# Tuning an antibody Fv against a pentapeptide repeat protein

The surface covered by this antibody ran from a short helix near the target's N-terminus across a series of neighbouring loops, where aromatic and aliphatic side chains lay among charged ones. The target was a pentapeptide repeat-containing protein from Oscillatoriales, possibly a single domain of it. All structures and binding outcomes described here were computed rather than measured.

Target sequence: MPSYKEHIVAASELLQRYAAGERKFEQAYLSGANLQGAVLHGIDLEESILTGANLKGADLRGADLSWVDLSQADLSGADLRGACLTRADLNQTNLSRANLLKADLSLTDLSSTNLSEATMPDGKLHQS

Starting Fv, with its heavy and light variable domains: VH: QVQLVQSGAEVKKPGASVKVSCKASGYTFIIYYIHWVRQAPGQGLEWMGWINADSGETNYTQMFQGRVTMTRDTSISTAYMEVSRLRSDDTAVYYCARSWLNRLMPHRMDVWGKGTTVTVSS VL: QSALTQPPSASGSPGQSVTISCTGTSSDVEYLFLLSWYQQHPGKAPKLMIYEVSRRPSGVPDRFSGSKSGNTASLTVSGLQAEDEADYYCSSRASDYTVVFGGGTKLTVL

Predicted starting complex, target first:
């Protein structure tokens, strides 16, 4: 079984590897990472830890964010069109003004999630 | 509002079995592990195992392998833990607890039941 | 022996700071990466106080803080209050996805 130490990825390392064409970053430890405005479309972050990460305005179109811990993360203004967020932890997550068109939010609890002015998966603006 | 409600205290004789229930409410049951943790009188916390509430997959500590069975019924959001061939040193409070279904963090148990006292005496 | 070693006791006077250590004792335990701390008052269930070494759940006062250095994690309770008298447990995941608890530390407020 892989150790936790093999999952540790600095934000700068992630961005360098992504720019080089790598897309599979399953089970990455990115808690608190500064990824504001990052270009990460199509990234595979399945089952990763992004607790408290800064993803303001990030491009996450088509990303696999299933099972991801995004609790307390800031995804305000992020582009999440077509992203898979199934079974993600969105407790206290800021998704205000995010674009979630055609995103999959199956089996998530949104009761503590900030969705102010977000475009919801069906294309409607969230009215909170 | 999120809570785990456990079944009541049990008194058993050595050699018997006990089955403790843990009913979840206020959240989506199938996106969490349910753990069982026991505490003998005056002793520390001892992790027994977890069950994946979605798949039913279990993982038990080696000490309990072969004596413990963890199950769940998703239709009533309830987990069960059964210990067979009880011994006097199985006398303890048995807690259920949940952790979000991410295999990196099973030790983040954010909600606990109040415990079920099981006394094994002849 | 537990793979996570804690001192059996700690004490301090009201208003002081107390630090409780948790040291990994086995290469099989991934103990410092995502370590959790629990508080338990007598007769009560444990309560999660710290996760991911240093993060606090909602409702936990900021006088509870966590850190790590090398193979040792620490829980610090500052501004010590009478209600902080309790048992404290660290916890980590093992490599086989099982969970390990430390042996516990009894904190006494003098």
């Amino acid at each position: 079984m892989p150790s936790y130490k093999e999952h540790i990825v600095a934000a700068s390392e992630l961005l360098q590897r992504y720019a080089a064409g790598e897309r599979k970053f399953e089970q990455a430890y990115l808690s608190g990472a500064n990824l504001q405005g990052a270009v990460l479309h199509g990234i595979d972050l399945e089952e990763s830890i992004l607790t408290g990460a800064n993803l303001k305005g990030a491009d996450l179109r088509g990303a696999d964010l299933s099972w991801v811990d995004l609790s307390q993360a800031d995804l305000s203004g992020a582009d999440l069109r077509g992203a898979c967020l199934t079974r993600a932890d969105l407790n206290q997550t800021n998704l205000s003004r995010a674009n979630l068109l055609k995103a999959d939010l199956s089996l998530t609890d949104l009761s503590s999630t900030n969705l102010s002015e977000a475009t919801m998966p069906d294309g409607k603006l969230h009215q909170s | 509002q999120v809570q785990l409600v456990q079944s009541g205290a049990e008194v058993k004789k050595p050699g018997a079995s006990v089955k403790v229930s843990c009913k979840a409410s206020g959240y989506t049951f199938i996106i969490y592990y349910i753990h069982w943790v026991r505490q003998a009188p005056g002793q520390g916390l001892e992790w027994m195992g977890w069950i994946n509430a979605d798949s039913g997959e279990t993982n038990y500590t080696q000490m309990f392998q072969g004596r413990v069975t963890m199950t769940r019924d998703t239709s009533i959001s309830t987990a069960y833990m059964e210990v067979s061939r009880l011994r006097s040193d199985d006398t303890a409070v048995y807690y259920c607890a949940r952790s979000w279904l991410n295999r990196l963090m099973p030790h983040r148990m954010d909600v606990w039941g109040k415990g079920t006292t099981v006394t094994v005496s002849s | 022996q537990s793979a996570l070693t804690q001192p059996p006791s700690a004490s301090g006077s009201p208003g002081q700071s107390v630090t409780i250590s948790c040291t990994g004792t086995s290469s099989d335990v991934e103990y410092l990466f995502l370590l959790s701390w629990y508080q338990q008052h007598p007769g009560k269930a444990p309560k999660l106080m710290i996760y991911e070494v240093s993060r606090r759940p909602s409702g936990v006062p900021d006088r509870f803080s966590g850190s790590k250095s090398g193979n040792t994690a620490s829980l610090t309770v500052s501004g010590l209050q009478a209600e902080d008298e309790a048992d404290y447990y660290c916890s980590s995941r093992a490599s086989d996805y099982t969970v390990v608890f430390g042996g516990g530390t009894k904190l006494t407020v003098l």

Residues are numbered sequentially along each chain, not by an antibody scheme. Binder residues are labelled heavy or light, and all others belong to the target.

In the starting model, CDR-H3 lay across target Q27, E47, I49, W67, D69 and D89, while heavy I31 and heavy D54 met target R87. The light chain covered target Y4, I8, Y29, S31, T51 and Q72. Each candidate was built on the best design so far and compared with it.

## CDR-H3 and the loops around target W67

Heavy L101F, when placed in the starting design, shifted predicted binding unfavorably. The leucine, in CDR-H3, had rested against target W67, and with phenylalanine the complex could not be modelled with confidence. Aromatic rings often pair well, but this site may have lacked room for a larger, flatter side chain. Leucine stayed.

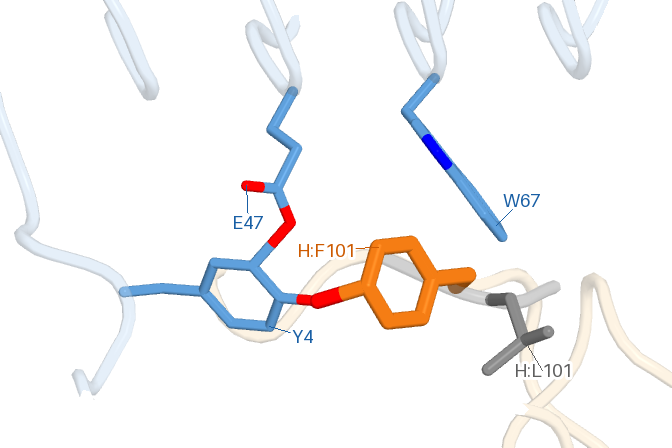
Heavy L101F near target Y4, E47 and W67, with the old side chain in gray, the new one in orange and target residues in blue. In every panel, a dashed line is a polar contact in that particular model; the text counts only contacts that most of the models share.

For the binder carrying heavy N102R, the computed association was disfavored relative to the starting design. This CDR-H3 asparagine had hydrogen-bonded to the backbone of target E47 and W67, whereas the arginine candidate gave no reliable bound structure. A positive charge might seem suited to E47, but arginine was probably too long to reproduce the close backbone bonds of a small amide. It was not kept.

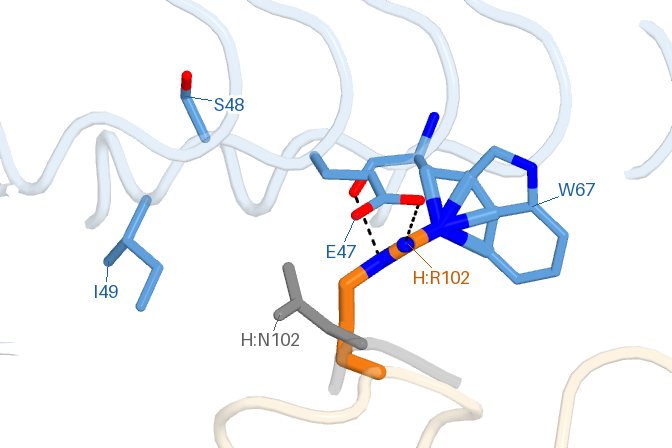
Heavy N102R beside target E47, S48, I49 and W67.

With heavy W100D engineered into the binder, the target was predicted to find it a looser partner. The CDR-H3 tryptophan had spread over target W67, V68, D69, A88 and D89, and the placement of the aspartate version was uncertain. The substitution removed a broad packing surface and brought a negative charge toward target D69 and D89, either of which could explain the result. Tryptophan remained.

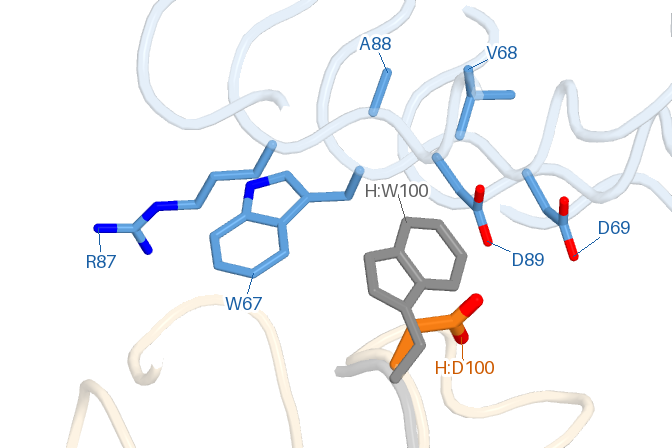
Heavy W100D among target W67, V68, D69, R87, A88 and D89.

Heavy P106L appeared strongly beneficial to predicted binding. Neither proline nor leucine at this CDR-H3 position made a lasting contact with the target. Elsewhere, heavy N102 gained packing against target E47, while light F33 lost its contact with target Y4 and light Y51 its hydrogen bond to target Q72. These shifts did not explain so large a gain. Proline restricts the backbone, so replacing it may have let the loop settle into a better shape. This candidate became the best design so far.

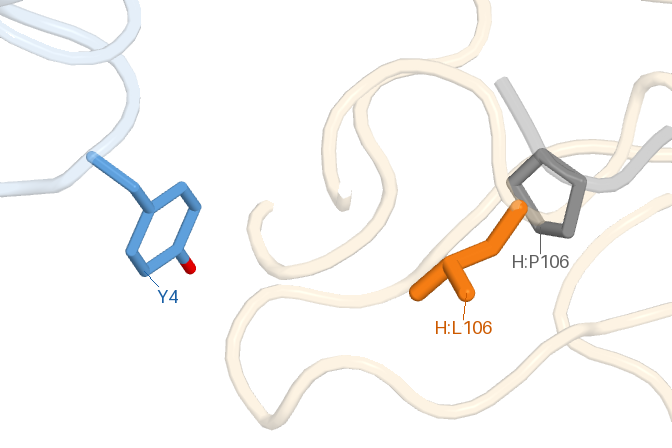
Heavy P106L shown with target Y4.

## CDR-H3 and CDR-L1, from the target's loops to its helix

Heavy M105L and light E30G, placed together in the best design so far, shifted modelled binding favorably. In CDR-H3, the leucine lay against target I49 and D69 just as methionine had. In CDR-L1, the glutamate had touched target Y4 and K5, and glycine gave up those contacts. Leucine may have filled the same space with less flexibility, or glycine may have relaxed its loop, but the credit could not be assigned to either. Both were carried forward.

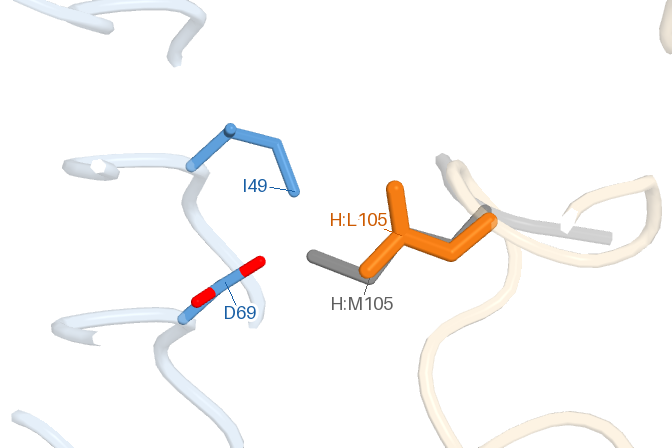
Heavy M105L beside target I49 and D69.

For the candidate with heavy N102M, predicted association was less favorable than for the best design so far. Asparagine had leaned on target E47 and hydrogen-bonded to the backbone of target W67. Methionine touched target E47, S48 and I49 but made no such bond. Light F33 gained contact with target H7, while heavy L105 lost target D69, light R93 lost target Y4, and light Y97 lost a hydrogen bond to target Q27. Wider nonpolar contact apparently could not replace a well-placed amide, and asparagine was retained.

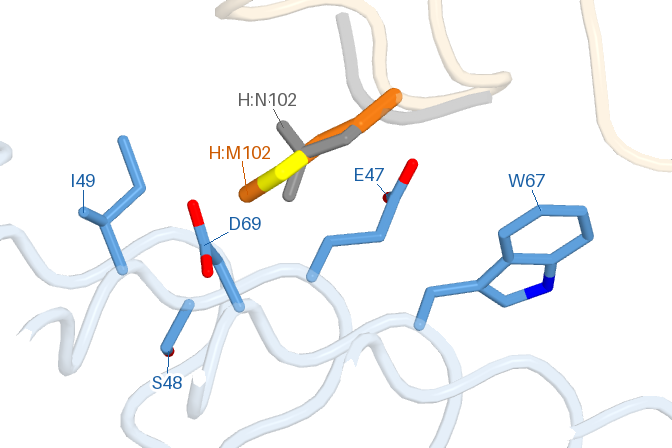
Heavy N102M among target E47, S48, I49, W67 and D69.

Once heavy W100R was introduced, the target was expected to find the binder a tighter partner. Tryptophan's broad contact from target W67 to D89 gave way to hydrogen bonds with the backbone of target R87 and A88, plus packing against D89. Arginine is a good donor to backbone carbonyls, and its charge plausibly suited the acidic surroundings, although no salt bridge was seen. That reading also fitted the poor showing of aspartate here. The arginine joined the best design so far.

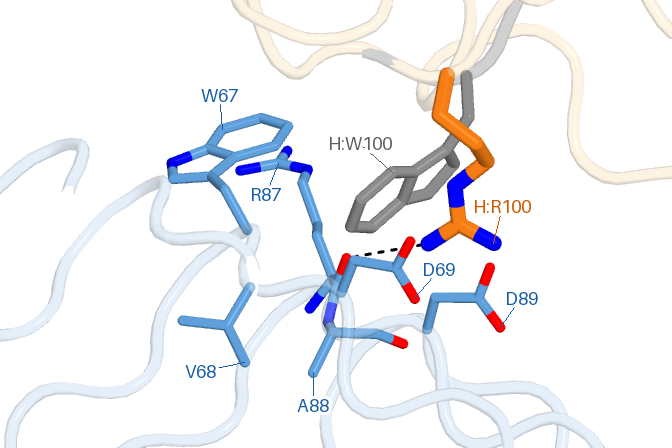
Heavy W100R among target W67, D69, R87, A88 and D89.

Heavy R100W combined with light V29I appeared detrimental to computed binding. Tryptophan recovered its old footprint on target W67, V68, D69, A88 and D89 at the cost of arginine's backbone bonds. In CDR-L1, isoleucine only grazed target Y4, as valine had, and elsewhere heavy L104 picked up target H7. Given the previous candidate, losing the arginine was the likelier cause, though the isoleucine was not tested alone. Neither substitution was kept.

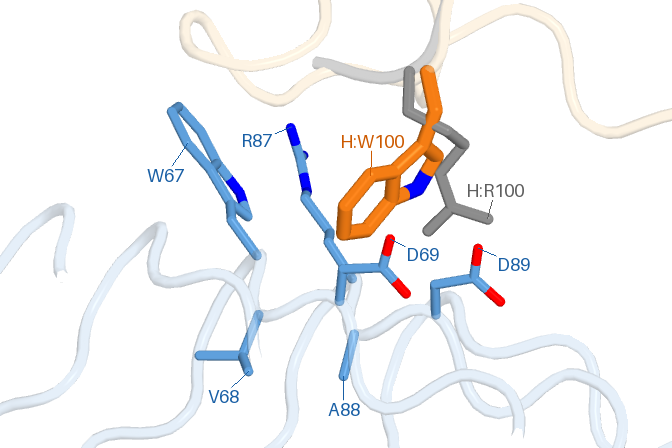
Heavy R100W among target W67, V68, D69, R87, A88 and D89.

## The light chain's side of the interface

Light Y51R, when placed in the best design so far, shifted predicted binding sharply for the worse. This framework tyrosine, just ahead of CDR-L2, was again hydrogen-bonded to target Q72 in that design. With arginine, no dependable binding arrangement emerged. Although arginine can also donate hydrogen bonds, a rigid ring may have been needed to position the bonding group or support nearby loops. Tyrosine stayed.

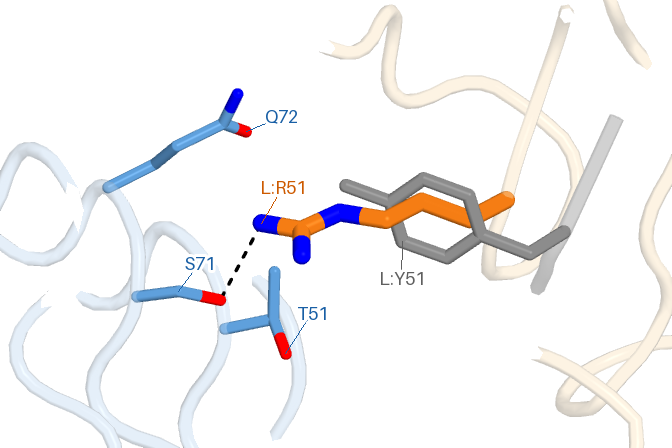
Light Y51R near target T51, S71 and Q72.

For the binder carrying light S27N and light R93G, modelled association was disfavored relative to the best design so far. The serine in CDR-L1 and the arginine in CDR-L3 had each only brushed target Y4. Asparagine brushed target K5 instead, and glycine made no steady contact. Heavy L104 gained target H7 and light Y97 gained target M1, but heavy R100 lost its bond to the backbone of target A88. That distant loss hinted at a small shift of the whole Fv, which could not be traced to either substitution. Both were dropped.

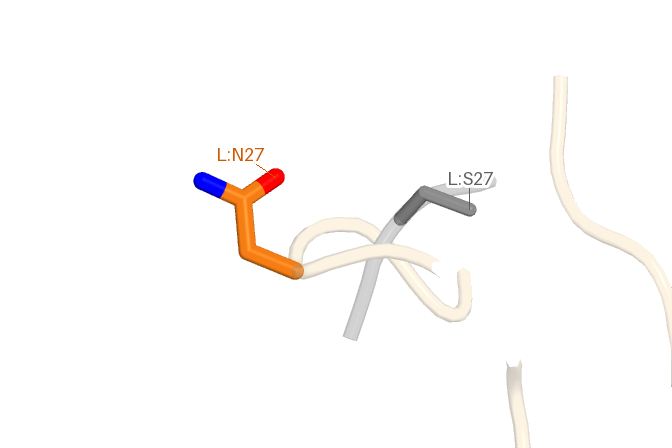
Light S27N, with no target residue close enough to be drawn.

With light D28W built in, the target was predicted to find the binder an essentially unchanged partner. The backbone of this CDR-L1 aspartate had hydrogen-bonded to target Y4, while tryptophan held no persistent contact. New hydrogen bonds formed from heavy N102 to the backbone of target S48 and from light E52 to target Y29, and heavy L104 reached target H7. Either these gains offset the loss or the original bond mattered little. The best design so far kept its aspartate.

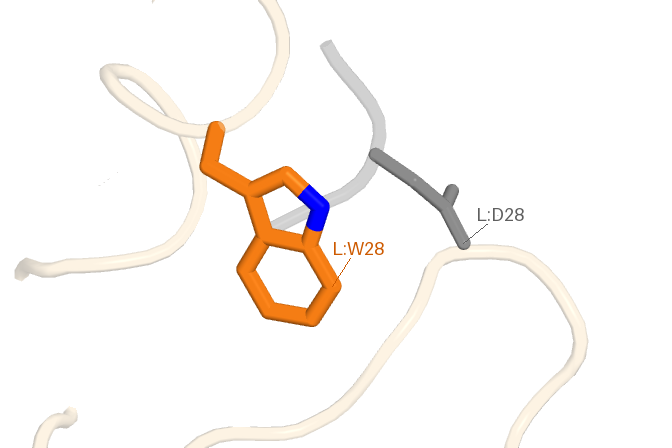
Light D28W, with the old binder laid onto the new pose and no target residue near enough to be drawn.

## Around target E47, I49 and D69

Heavy N102D appeared severely detrimental to predicted binding. Asparagine had bonded to the backbone of target E47 and W67 and packed against E47, but the aspartate candidate could not be placed confidently. The two side chains are nearly the same size, which pointed to chemistry: aspartate lacks the amide's donor group and would bring a negative charge next to target E47. Together with arginine and methionine, it suggested a need for a compact, neutral donor. Asparagine remained.

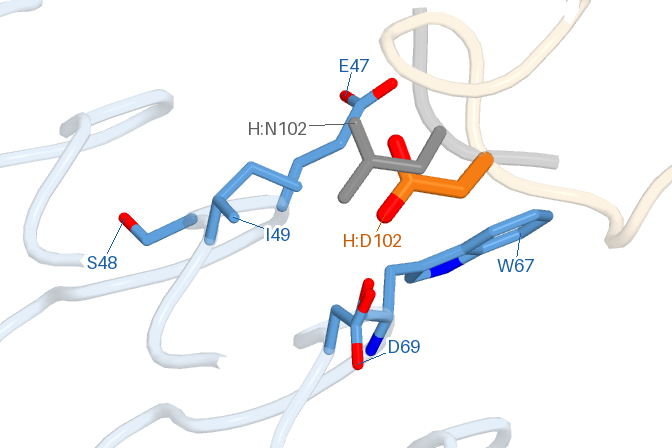
Heavy N102D among target E47, S48, I49, W67 and D69.

Heavy L104K and light D28K, added to the best design so far, caused a large unfavorable shift in computed binding. The CDR-H3 lysine kept leucine's contacts with target Q27 and I49 and added a hydrogen bond to the Q27 backbone. The light-chain lysine lost the backbone bond to target Y4 and only skimmed that residue. Since light position 28 had tolerated tryptophan, the cost of burying a charge against target I49 was a plausible cause, but neither lysine was tried alone. The pair was set aside.

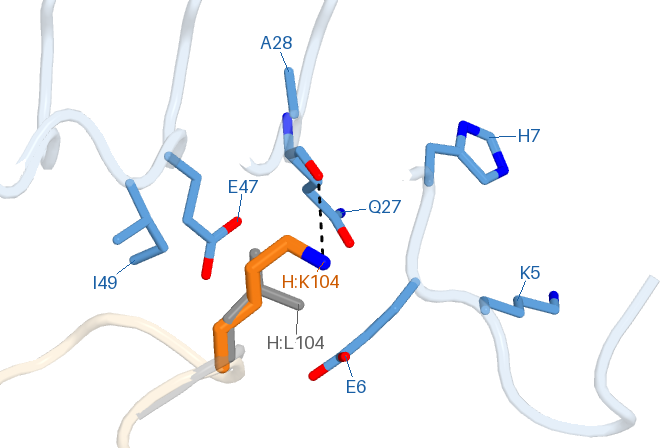
Heavy L104K near target H7, Q27, E47 and I49.

For the candidate bearing heavy L105Y, association was predicted to be weaker than for the best design so far. Tyrosine preserved the packing on target I49 and D69 and added a hydrogen bond to D69. Light F33 also gained target H7, and light E52 bonded to target Y29. However, heavy R108 lost its salt bridge with target D69, heavy R100 its bond to the backbone of target A88, and heavy I31 its contact with target R87. The ring seemed to displace its neighbours in a space that leucine and methionine had both fitted. Leucine was retained.

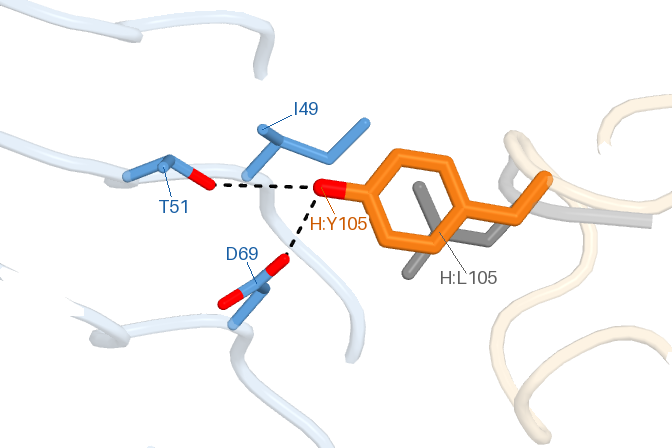
Heavy L105Y beside target I49, T51 and D69.

When heavy R100W and heavy M109F were engineered in together, the target was expected to find the binder a looser partner. Tryptophan again traded the backbone bonds to target R87 and A88 for its broad packing around target W67 and D69. Heavy position 109, also in CDR-H3, made no sustained contact as either methionine or phenylalanine. The result agreed with the earlier preference for arginine, leaving the phenylalanine's own effect unknown. Neither was adopted.

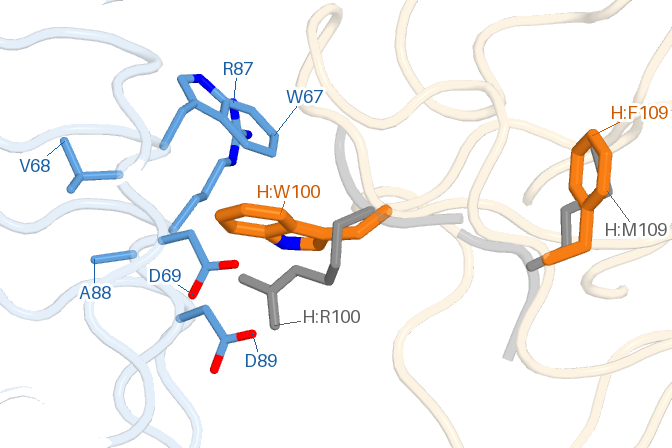
Heavy R100W and heavy M109F, shown with target W67, V68, D69, R87, A88 and D89.

## The assembled interface

The best design overall carried heavy W100R, heavy M105L, heavy P106L and light E30G. It was predicted to bind far better than the starting Fv, with a confidently modelled interface.

Its sequence: VH: QVQLVQSGAEVKKPGASVKVSCKASGYTFIIYYIHWVRQAPGQGLEWMGWINADSGETNYTQMFQGRVTMTRDTSISTAYMEVSRLRSDDTAVYYCARSRLNRLLLHRMDVWGKGTTVTVSS VL: QSALTQPPSASGSPGQSVTISCTGTSSDVGYLFLLSWYQQHPGKAPKLMIYEVSRRPSGVPDRFSGSKSGNTASLTVSGLQAEDEADYYCSSRASDYTVVFGGGTKLTVL

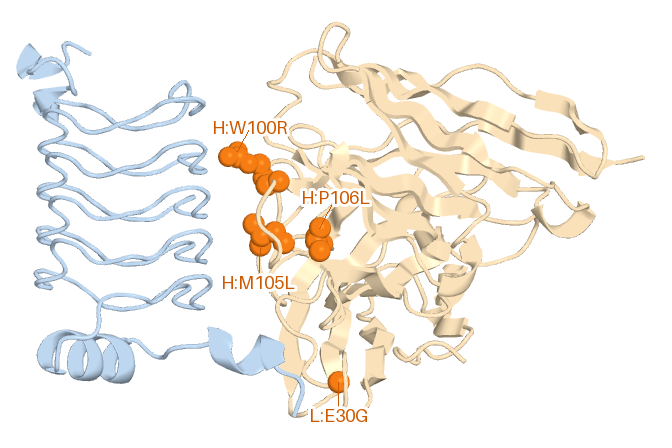
The whole final complex, with the target in pale blue, the binder in pale orange and the side chains that differ from the start as orange spheres.

The predictions favored an interface centred on CDR-H3. They preferred arginine at heavy 100, bonding to the backbone of target R87 and A88, and a small neutral amide at heavy 102, bonding to the backbone of target E47 and W67. Leucines suited heavy 101 against target W67 and heavy 104 and 105 against target I49. Leucine was also favored over proline at heavy 106, although it made no steady contact.

The favored models also held salt bridges from heavy D54, R103 and R108 to target R87, E47 and D69, respectively, though those positions were never varied. On the light chain, the predictions favored keeping Y51 opposite target Q72. Light F33 and L34 covered target Y29, and light E52 and R55 bonded to target S31 and T51, all likewise untested. Contacts between CDR-L1 and target Y4 seemed more dispensable.

The predictions argued against acids at heavy 100 or 102, long side chains at heavy 102, aromatic rings at heavy 101 or 105, arginine at light 51, and the paired lysines at heavy 104 and light 28. Overall, they favored well-placed hydrogen bonds to the target's backbone and modest aliphatic packing over added bulk.